Antibody mutations against flagellar protein FlbD

The starting antibody Fv covers a helix of FlbD, a flagellar protein from Alicyclobacillaceae, along with a neighbouring strand and loop. This surface mixes hydrophobic and charged side chains.

Target: MLLLTRLNGTDVWLNPYLMEAVEGTPDTVVTLNNGHKYVVRQTPEELEQLVKSYFRETGLCRRSEGEKDCPDRCGSCGP

Starting design: VH: EVKLEESGGGLVQPGGSMKLSCAASGFTDIFHFVDWVRQSPEKGLEWVAEIFKFRVFKAIHYAESVKGRFTVSRDDSKSSVYLQMNSLRAEDTGIYYCSGGDYDYWGQGTLVTVSA VL: QVVLTQSPGIMSASPGEKVTITCSASSSVSSMYWFQQKPGTSPKLWIYSTSNLASGVPARFRGSGSGTSYSLTISRMEAEDAATYYCQQSNSTSYTFGGGTKLEIK

Co-folded model of the target and the binder:
Amino acid sequence: MLLLTRLNGTDVWLNPYLMEAVEGTPDTVVTLNNGHKYVVRQTPEELEQLVKSYFRETGLCRRSEGEKDCPDRCGSCGP
Amino acid sequence: EVKLEESGGGLVQPGGSMKLSCAASGFTDIFHFVDWVRQSPEKGLEWVAEIFKFRVFKAIHYAESVKGRFTVSRDDSKSSVYLQMNSLRAEDTGIYYCSGGDYDYWGQGTLVTVSA
Amino acid sequence: QVVLTQSPGIMSASPGEKVTITCSASSSVSSMYWFQQKPGTSPKLWIYSTSNLASGVPARFRGSGSGTSYSLTISRMEAEDAATYYCQQSNSTSYTFGGGTKLEIK
Repeated sequence: MLLLTRLNGTDVWLNPYLMEAVEGTPDTVVTLNNGHKYVVRQTPEELEQLVKSYFRETGLCRRSEGEKDCPDRCGSCGP
Repeated sequence: EVKLEESGGGLVQPGGSMKLSCAASGFTDIFHFVDWVRQSPEKGLEWVAEIFKFRVFKAIHYAESVKGRFTVSRDDSKSSVYLQMNSLRAEDTGIYYCSGGDYDYWGQGTLVTVSA
Repeated sequence: QVVLTQSPGIMSASPGEKVTITCSASSSVSSMYWFQQKPGTSPKLWIYSTSNLASGVPARFRGSGSGTSYSLTISRMEAEDAATYYCQQSNSTSYTFGGGTKLEIK
């Protein structure tokens, strides 16, 4: 989950795997795959940095020694 | 096993151009994090460029020393990343590594020598 | 651009000795990477996100720090730990390496 800030200063937690569009003209609008839209204070560049930091800090894009044959991708070892 | 291999290095004159390739193998897509890092005796390790892709999020960034001269690109269908280097200078000389998976995987490096 | 200064540049340690390598940033950074490199080989990720050991890294290694001051510590030096260690900051859209610390075994 990614912690973002609405224009009014309140927090919102969004799943980066569900984000389908990010538009910055002039406010940043994040569109989820369910069609919901969120207007946030973070710029598209700041969102990019937050997403990168999220994966770097959680290690979700890393293979651990001894793990099963998962693809080298962020987020999925699905059936 | 996932492997990375750089290619395309060699000798080039100042002002010349060169394109490096980084190929991933082992039945995986190209990594979401790929970085080019170079190494020389004078400067040690130096980050050169990043290409990041995750879903809607895409980012390409360059070290200040190479902006405007180098271009990174990816071809996901070939599991490859490229570094186009133009207007080369002597200070660009070094071993160029590609690194994937936020530095978890490294190629063996390819030598680039820029000399008159 | 953030400048990373590693200290010491070169050091030696006897087997079993505690080793500390420092990395000072010219301005505050949010996290630090550490890399190990042996002659004739590519760098290896050793520590990420300041304190997380990369896969296969022995538990005797520790990363710590915040702000402008970061360190890599080996609780008990072993011969295989002799290498050059580099710090790297990942601040924003610019990533810089320290100059390296060459660690030798006595």

All structures and binding changes described here are computed by a model, not measured. Numbering runs sequentially along each chain rather than by an antibody scheme. Each trial mutates the reference, the best design so far.

1. Problem: What follows from heavy-chain F to Y at position 31 and F to L at 33, with light-chain S to R at 55 and S to D at 92? Solution: Predicted binding is about unchanged, so the reference stays. Heavy-chain F33 lies against target K52, F55, R56 and C61, whereas the smaller leucine keeps only R56. A new salt bridge from heavy-chain D35 to that arginine may compensate.

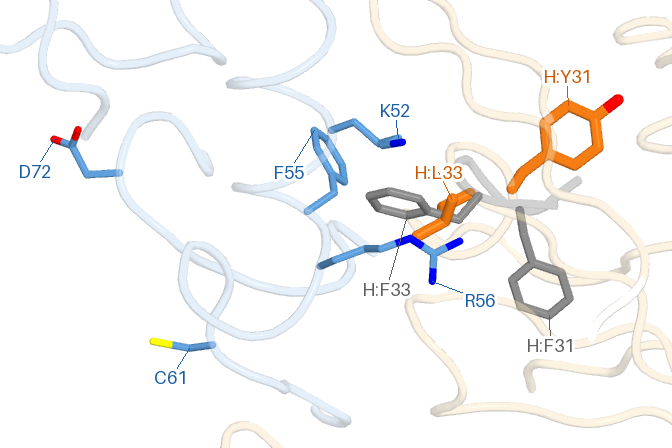
Heavy-chain mutations at 31 and 33 near target K52, F55, R56 and D72, with old side chains gray, new ones orange and target residues blue. The close-ups each come from a single predicted structure, whose polar contacts are dashed; the discussion ignores those that don't recur across predictions.

2. Problem: How do heavy-chain E to R at position 50, F to L at 52 and D to E at 104 fare? Solution: The variant ranks far worse and cannot be reliably placed. Heavy-chain E50 pairs with target K52 and R56 in the reference, so arginine plausibly turns attraction into repulsion, though its effect is not isolated.

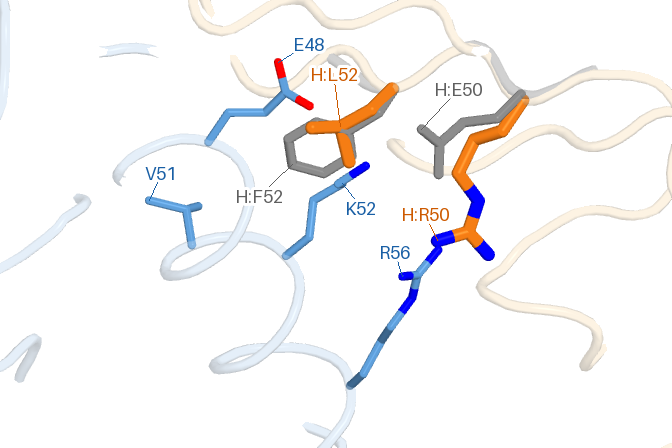
Heavy-chain mutations at 50 and 52, overlaid on the reference pose near target K52 and R56.

3. Problem: What about heavy-chain F to Y at position 52 and V to M at 56, with light-chain Y to Q at 48? Solution: Predicted binding is greatly reduced, and the pose is uncertain. The original residues rest respectively against target K52, the M19 to A21 stretch and R62; disturbing any could be responsible.

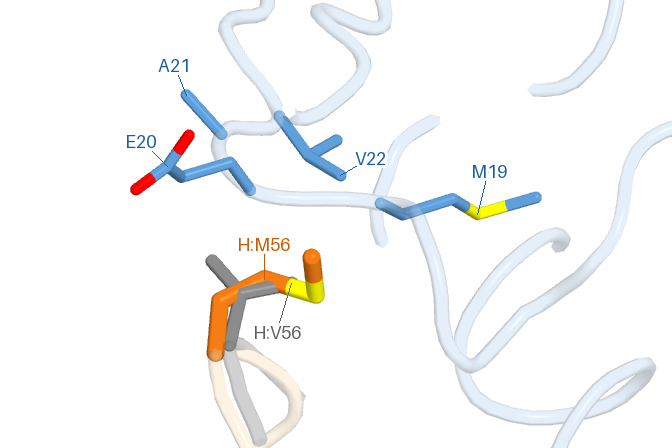
Heavy-chain V to M at position 56, overlaid on the reference pose near target M19 to V22.

4. Problem: What comes of heavy-chain E to N at position 50 and G to A at 101, with light-chain N to S at 52? Solution: The design is predicted to bind more weakly. Neutral heavy-chain N50 gives up the salt bridges to target K52 and R56, and the pose shifts, suggesting that the negative charge helps position the antibody.

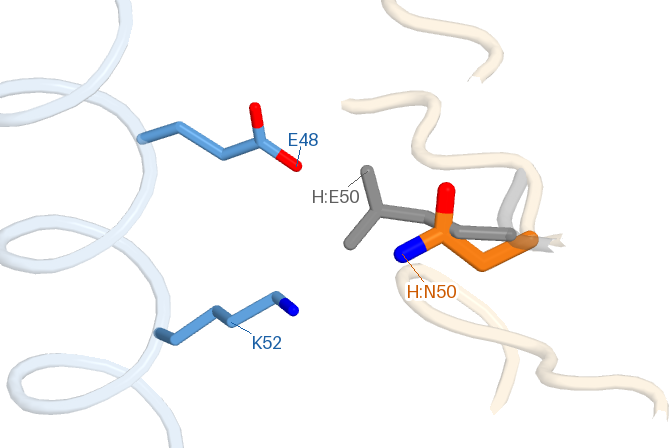
Heavy-chain E to N at position 50 near target E48 and K52, with the reference overlaid on the new pose.

5. Problem: How do heavy-chain T to K at position 28, H to I at 32, V to A at 34 and V to S at 56 fare? Solution: They are predicted to be tolerated but are not kept. Heavy-chain S56 trades valine's packing for a hydrogen bond to the target E20 backbone, perhaps an even exchange.

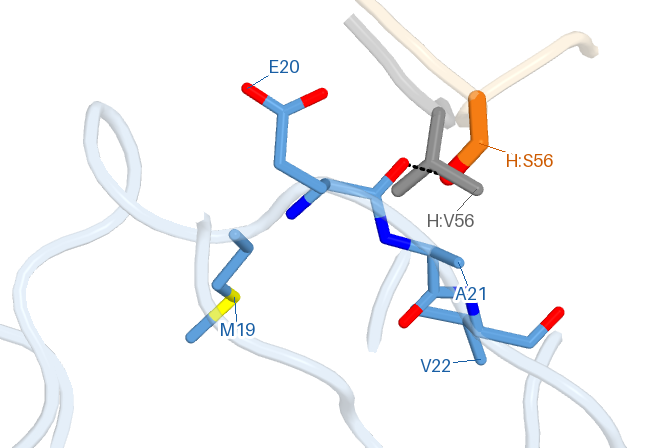
Heavy-chain V to S at position 56 beside target M19 to V22.

6. Problem: What follows from heavy-chain F to M at position 54, with light-chain S to W at 55 and Y to R at 95? Solution: The variant ranks about the same and is set aside. Heavy-chain M54 retains target Y17 and F55 but loses P16 and C74. Light-chain R95 brings positive charge near target R56, a likely cost that light-chain W55 may offset by covering target R63 to E65.

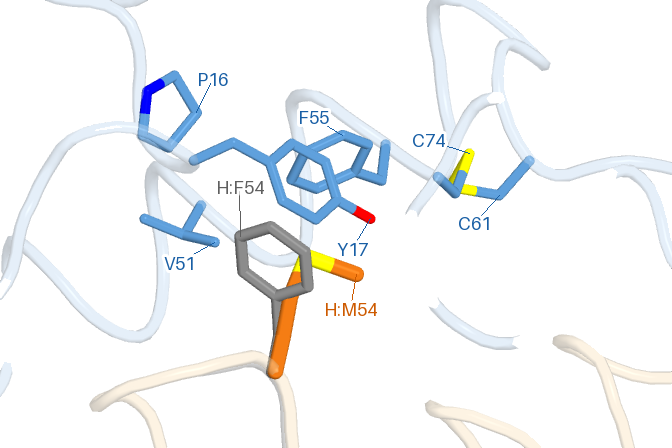
Heavy-chain F to M at position 54 near target P16, Y17 and F55.

7. Problem: What about heavy-chain D to F at position 29 and Y to V at 105, with light-chain S to R at 90? Solution: The set is predicted to destabilize the complex. Neither heavy-chain position has much target contact before or after. Light-chain R90 sits near target R56, making repulsion a possible cause.

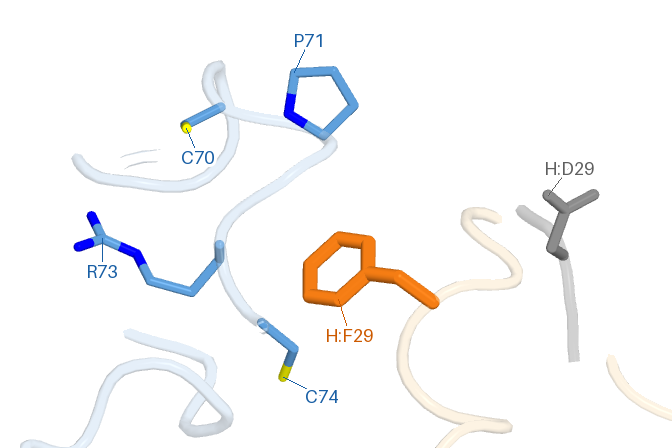
Heavy-chain D to F at position 29 near target P71 and R73, with the reference overlaid on the new pose.

8. Problem: What comes of heavy-chain F to W at position 33, F to E at 57, D to Q at 102 and D to W at 104? Solution: The design ranks worse and adopts a different pose. Heavy-chain E57 abandons the hydrophobic patch of target M19, V22, L47 and V51, and the aspartates' salt bridges to target R56 and R62 vanish. Either loss could matter.

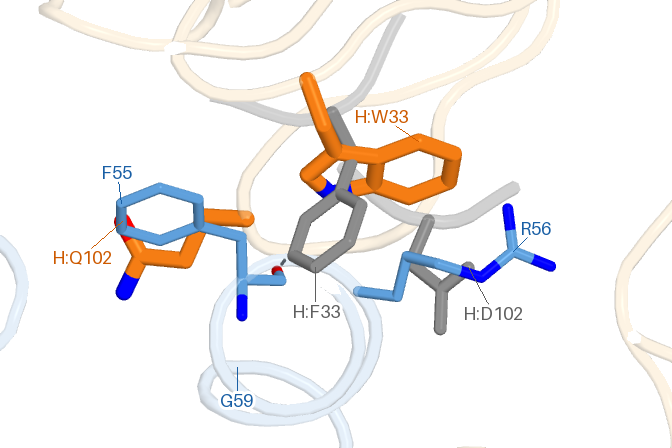
Heavy-chain mutations at 33 and 102 near target F55, R56 and G59, with the reference overlaid on the new pose.

9. Problem: What does heavy-chain F to I at position 31 do? Solution: Predicted binding is essentially unchanged, and the reference stays. Neither side chain touches the target consistently, which probably explains the tolerance.

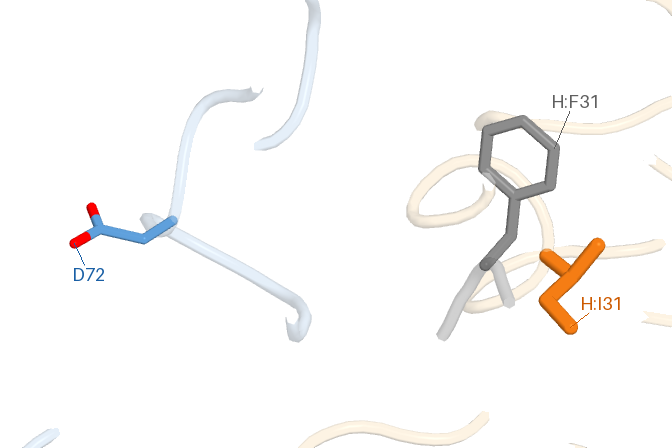
Heavy-chain F to I at position 31 near target D72.

10. Problem: How does light-chain S to W at position 90 fare? Solution: It is predicted to be tolerated but is not kept. Where serine only grazes target R56, tryptophan lies against K52, S53 and R56. Losses elsewhere, including heavy-chain E50's salt bridge to that arginine, may cancel the gain.

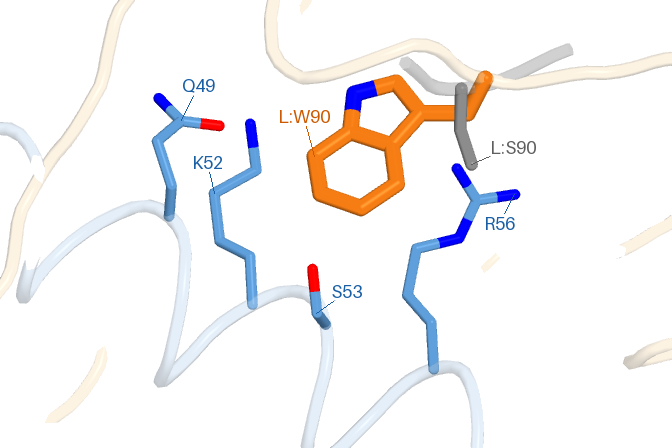
Light-chain S to W at position 90 beside target K52, S53 and R56.

11. Problem: What follows from heavy-chain D to N at position 29, F to D at 57 and D to N at 104, with light-chain T to S at 93? Solution: The set is predicted to be severely damaging, leaving no dependable pose. Burying a carboxylate is costly, so heavy-chain D57 probably suits the hydrophobic patch poorly, though the other mutations may contribute.

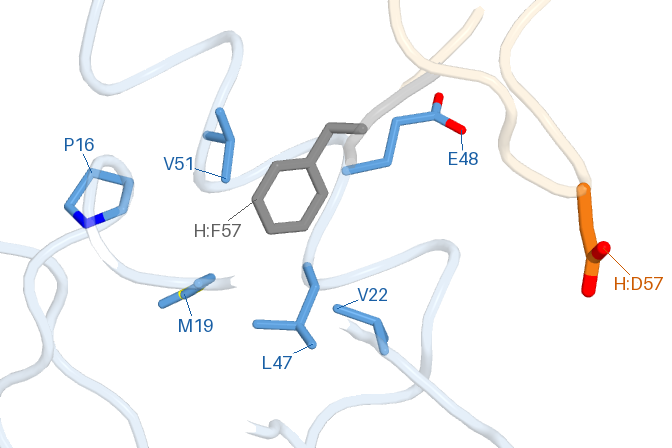
Heavy-chain F to D at position 57, overlaid on the reference pose near target M19, V22, L47 and V51.

12. Problem: What about heavy-chain E to W at position 50 and D to T at 104, with light-chain Y to W at 95? Solution: The variant ranks far worse, and its placement is unresolved. The original residues make salt bridges or hydrogen bonds to target K52, R56 and R62. Lost charge and added bulk are both plausible causes.

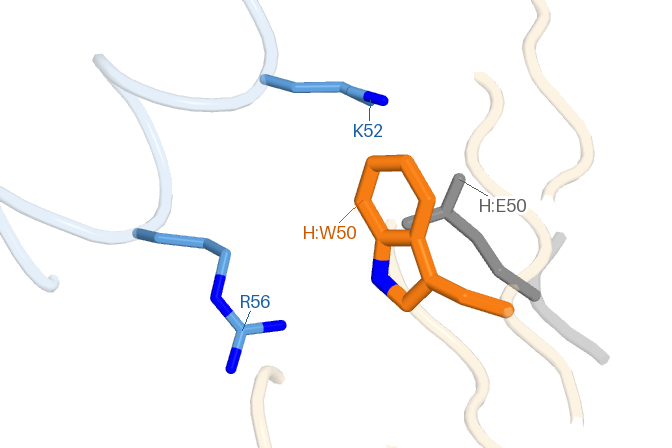
Heavy-chain E to W at position 50 near target K52 and R56.

13. Problem: What does heavy-chain R to K at position 55 do? Solution: It is predicted to be advantageous and enters the reference. Arginine only brushes target Y17, whereas lysine rests against it, hydrogen bonds to its backbone and forms a salt bridge with target E20. The charge is the same, so lysine's smaller tip probably fits better.

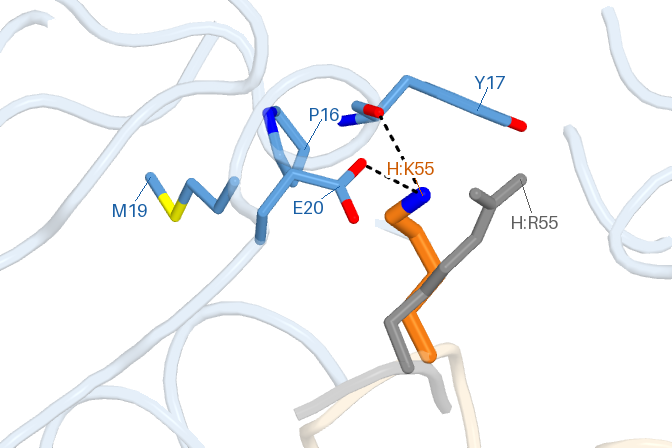
Heavy-chain R to K at position 55 beside target Y17 and E20.

14. Problem: What comes of heavy-chain D to N at position 102, with light-chain S to Y at 31 and T to N at 93? Solution: The design is predicted to bind more tightly and becomes the reference. In a shifted pose, heavy-chain N102 exchanges salt bridges with target R56 and R62 for hydrogen bonds to R56 and the F55 backbone. Light-chain Y31 newly covers target R56 and E57, while light-chain N93 hydrogen bonds to target Q49 and K52. Together these gains may outweigh the lost charge pairing.

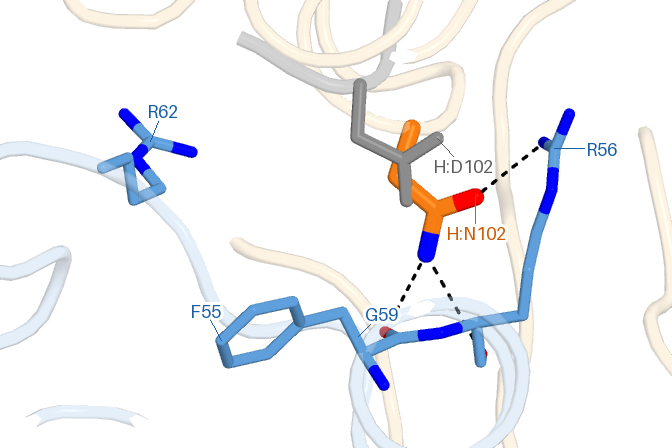
Heavy-chain D to N at position 102 near target F55, R56 and R62.

15. Problem: How do heavy-chain H to T at position 32, D to W at 35 and N to Q at 102 fare? Solution: Predicted binding is sharply reduced, and the reference stays. The pose shifts, and although heavy-chain T32 and Q102 reach target L60, heavy-chain positions 35 and 50 both lose salt bridges to target R56. Replacing a small acid with tryptophan may disrupt that arginine's site.

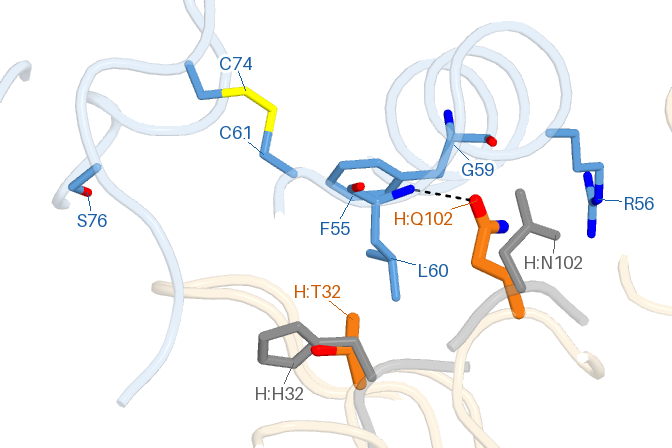
Heavy-chain mutations at 32 and 102 near target F55, R56 and L60.

16. Problem: What follows from heavy-chain T to K at position 28, H to V at 32 and G to F at 101, with light-chain S to V at 90? Solution: They are predicted to stabilize the complex, and all are carried forward. Heavy-chain position 32 switches from target C74 to L60, and heavy-chain F101 adds packing against target L60 and C61. Light-chain V90 gains contact with target R56, while heavy-chain K28 has no lasting partner. Greater hydrophobic burial is a likely explanation, though no mutation is isolated.

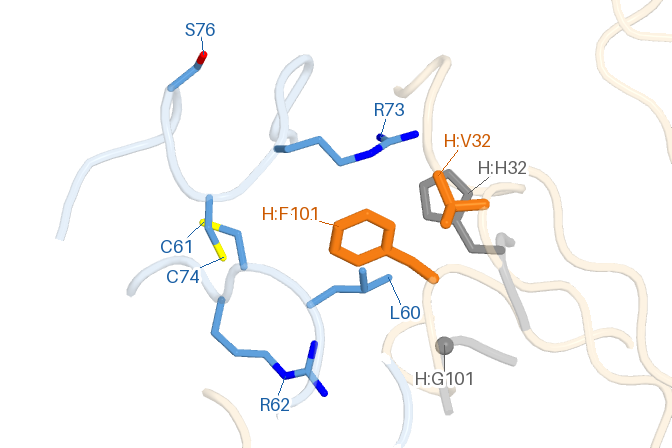
Heavy-chain mutations at 32 and 101 near target L60, C61 and C74.

17. Problem: What does heavy-chain F to E at position 52 do? Solution: The variant ranks far worse, with no trustworthy pose. The reference's ring nestles against target V51, K52 and F55. Glutamate might seem a partner for that lysine, but nonpolar packing appears to matter more. Leucine and tyrosine also occur here in poorly ranked combinations, hinting that shape counts too.

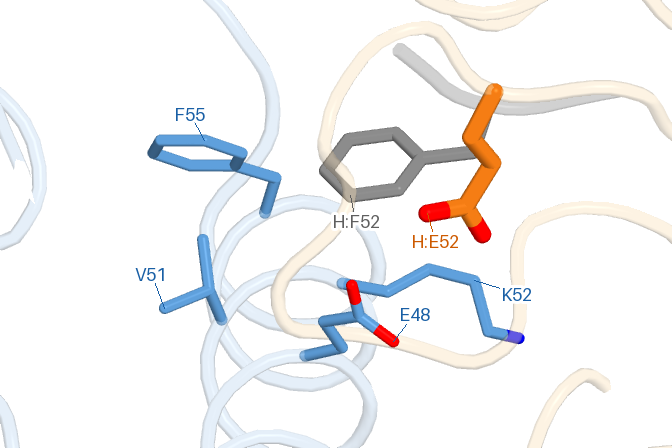
Heavy-chain F to E at position 52, overlaid on the reference pose near target V51, K52 and F55.

The best design comes from trial 16, includes the mutations of trials 13 and 14, and ranks far better than the start.

Final design: VH: EVKLEESGGGLVQPGGSMKLSCAASGFKDIFVFVDWVRQSPEKGLEWVAEIFKFKVFKAIHYAESVKGRFTVSRDDSKSSVYLQMNSLRAEDTGIYYCSGFNYDYWGQGTLVTVSA VL: QVVLTQSPGIMSASPGEKVTITCSASSSVSYMYWFQQKPGTSPKLWIYSTSNLASGVPARFRGSGSGTSYSLTISRMEAEDAATYYCQQVNSNSYTFGGGTKLEIK

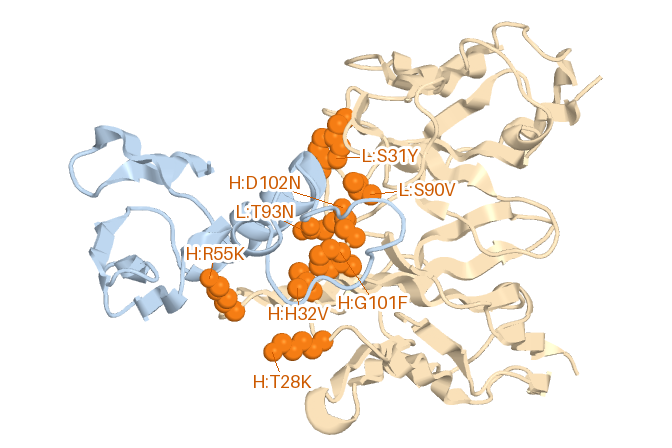
The final complex, with the target pale blue, the binder pale orange and side chains that differ from the start as orange spheres.

The predictions favor phenylalanines at heavy-chain 52 and 57, covering the hydrophobic surface around target M19, V22, L47, V51 and F55. Heavy-chain F33 and F54 extend this packing, though leucine and methionine respectively are tolerated in combinations. Nearby, lysine at heavy-chain 55 pairs with target E20 and is the only gain isolated by a single mutation.

Around target K52 and R56, the predictions favor acids at heavy-chain 35 and 50, amides at heavy-chain 102 and light-chain 93, tyrosines at light-chain 31 and 95, and valine at light-chain 90. Nonpolar heavy-chain V32 and F101 cover target L60. Support for these choices comes from grouped mutations.

The predictions disfavor acids at heavy-chain 52 or 57, loss of the acids at heavy-chain 35 or 50, and possibly arginine at light-chain 90. Every variant replacing heavy-chain D104 also ranks worse, although the final contacts do not explain this.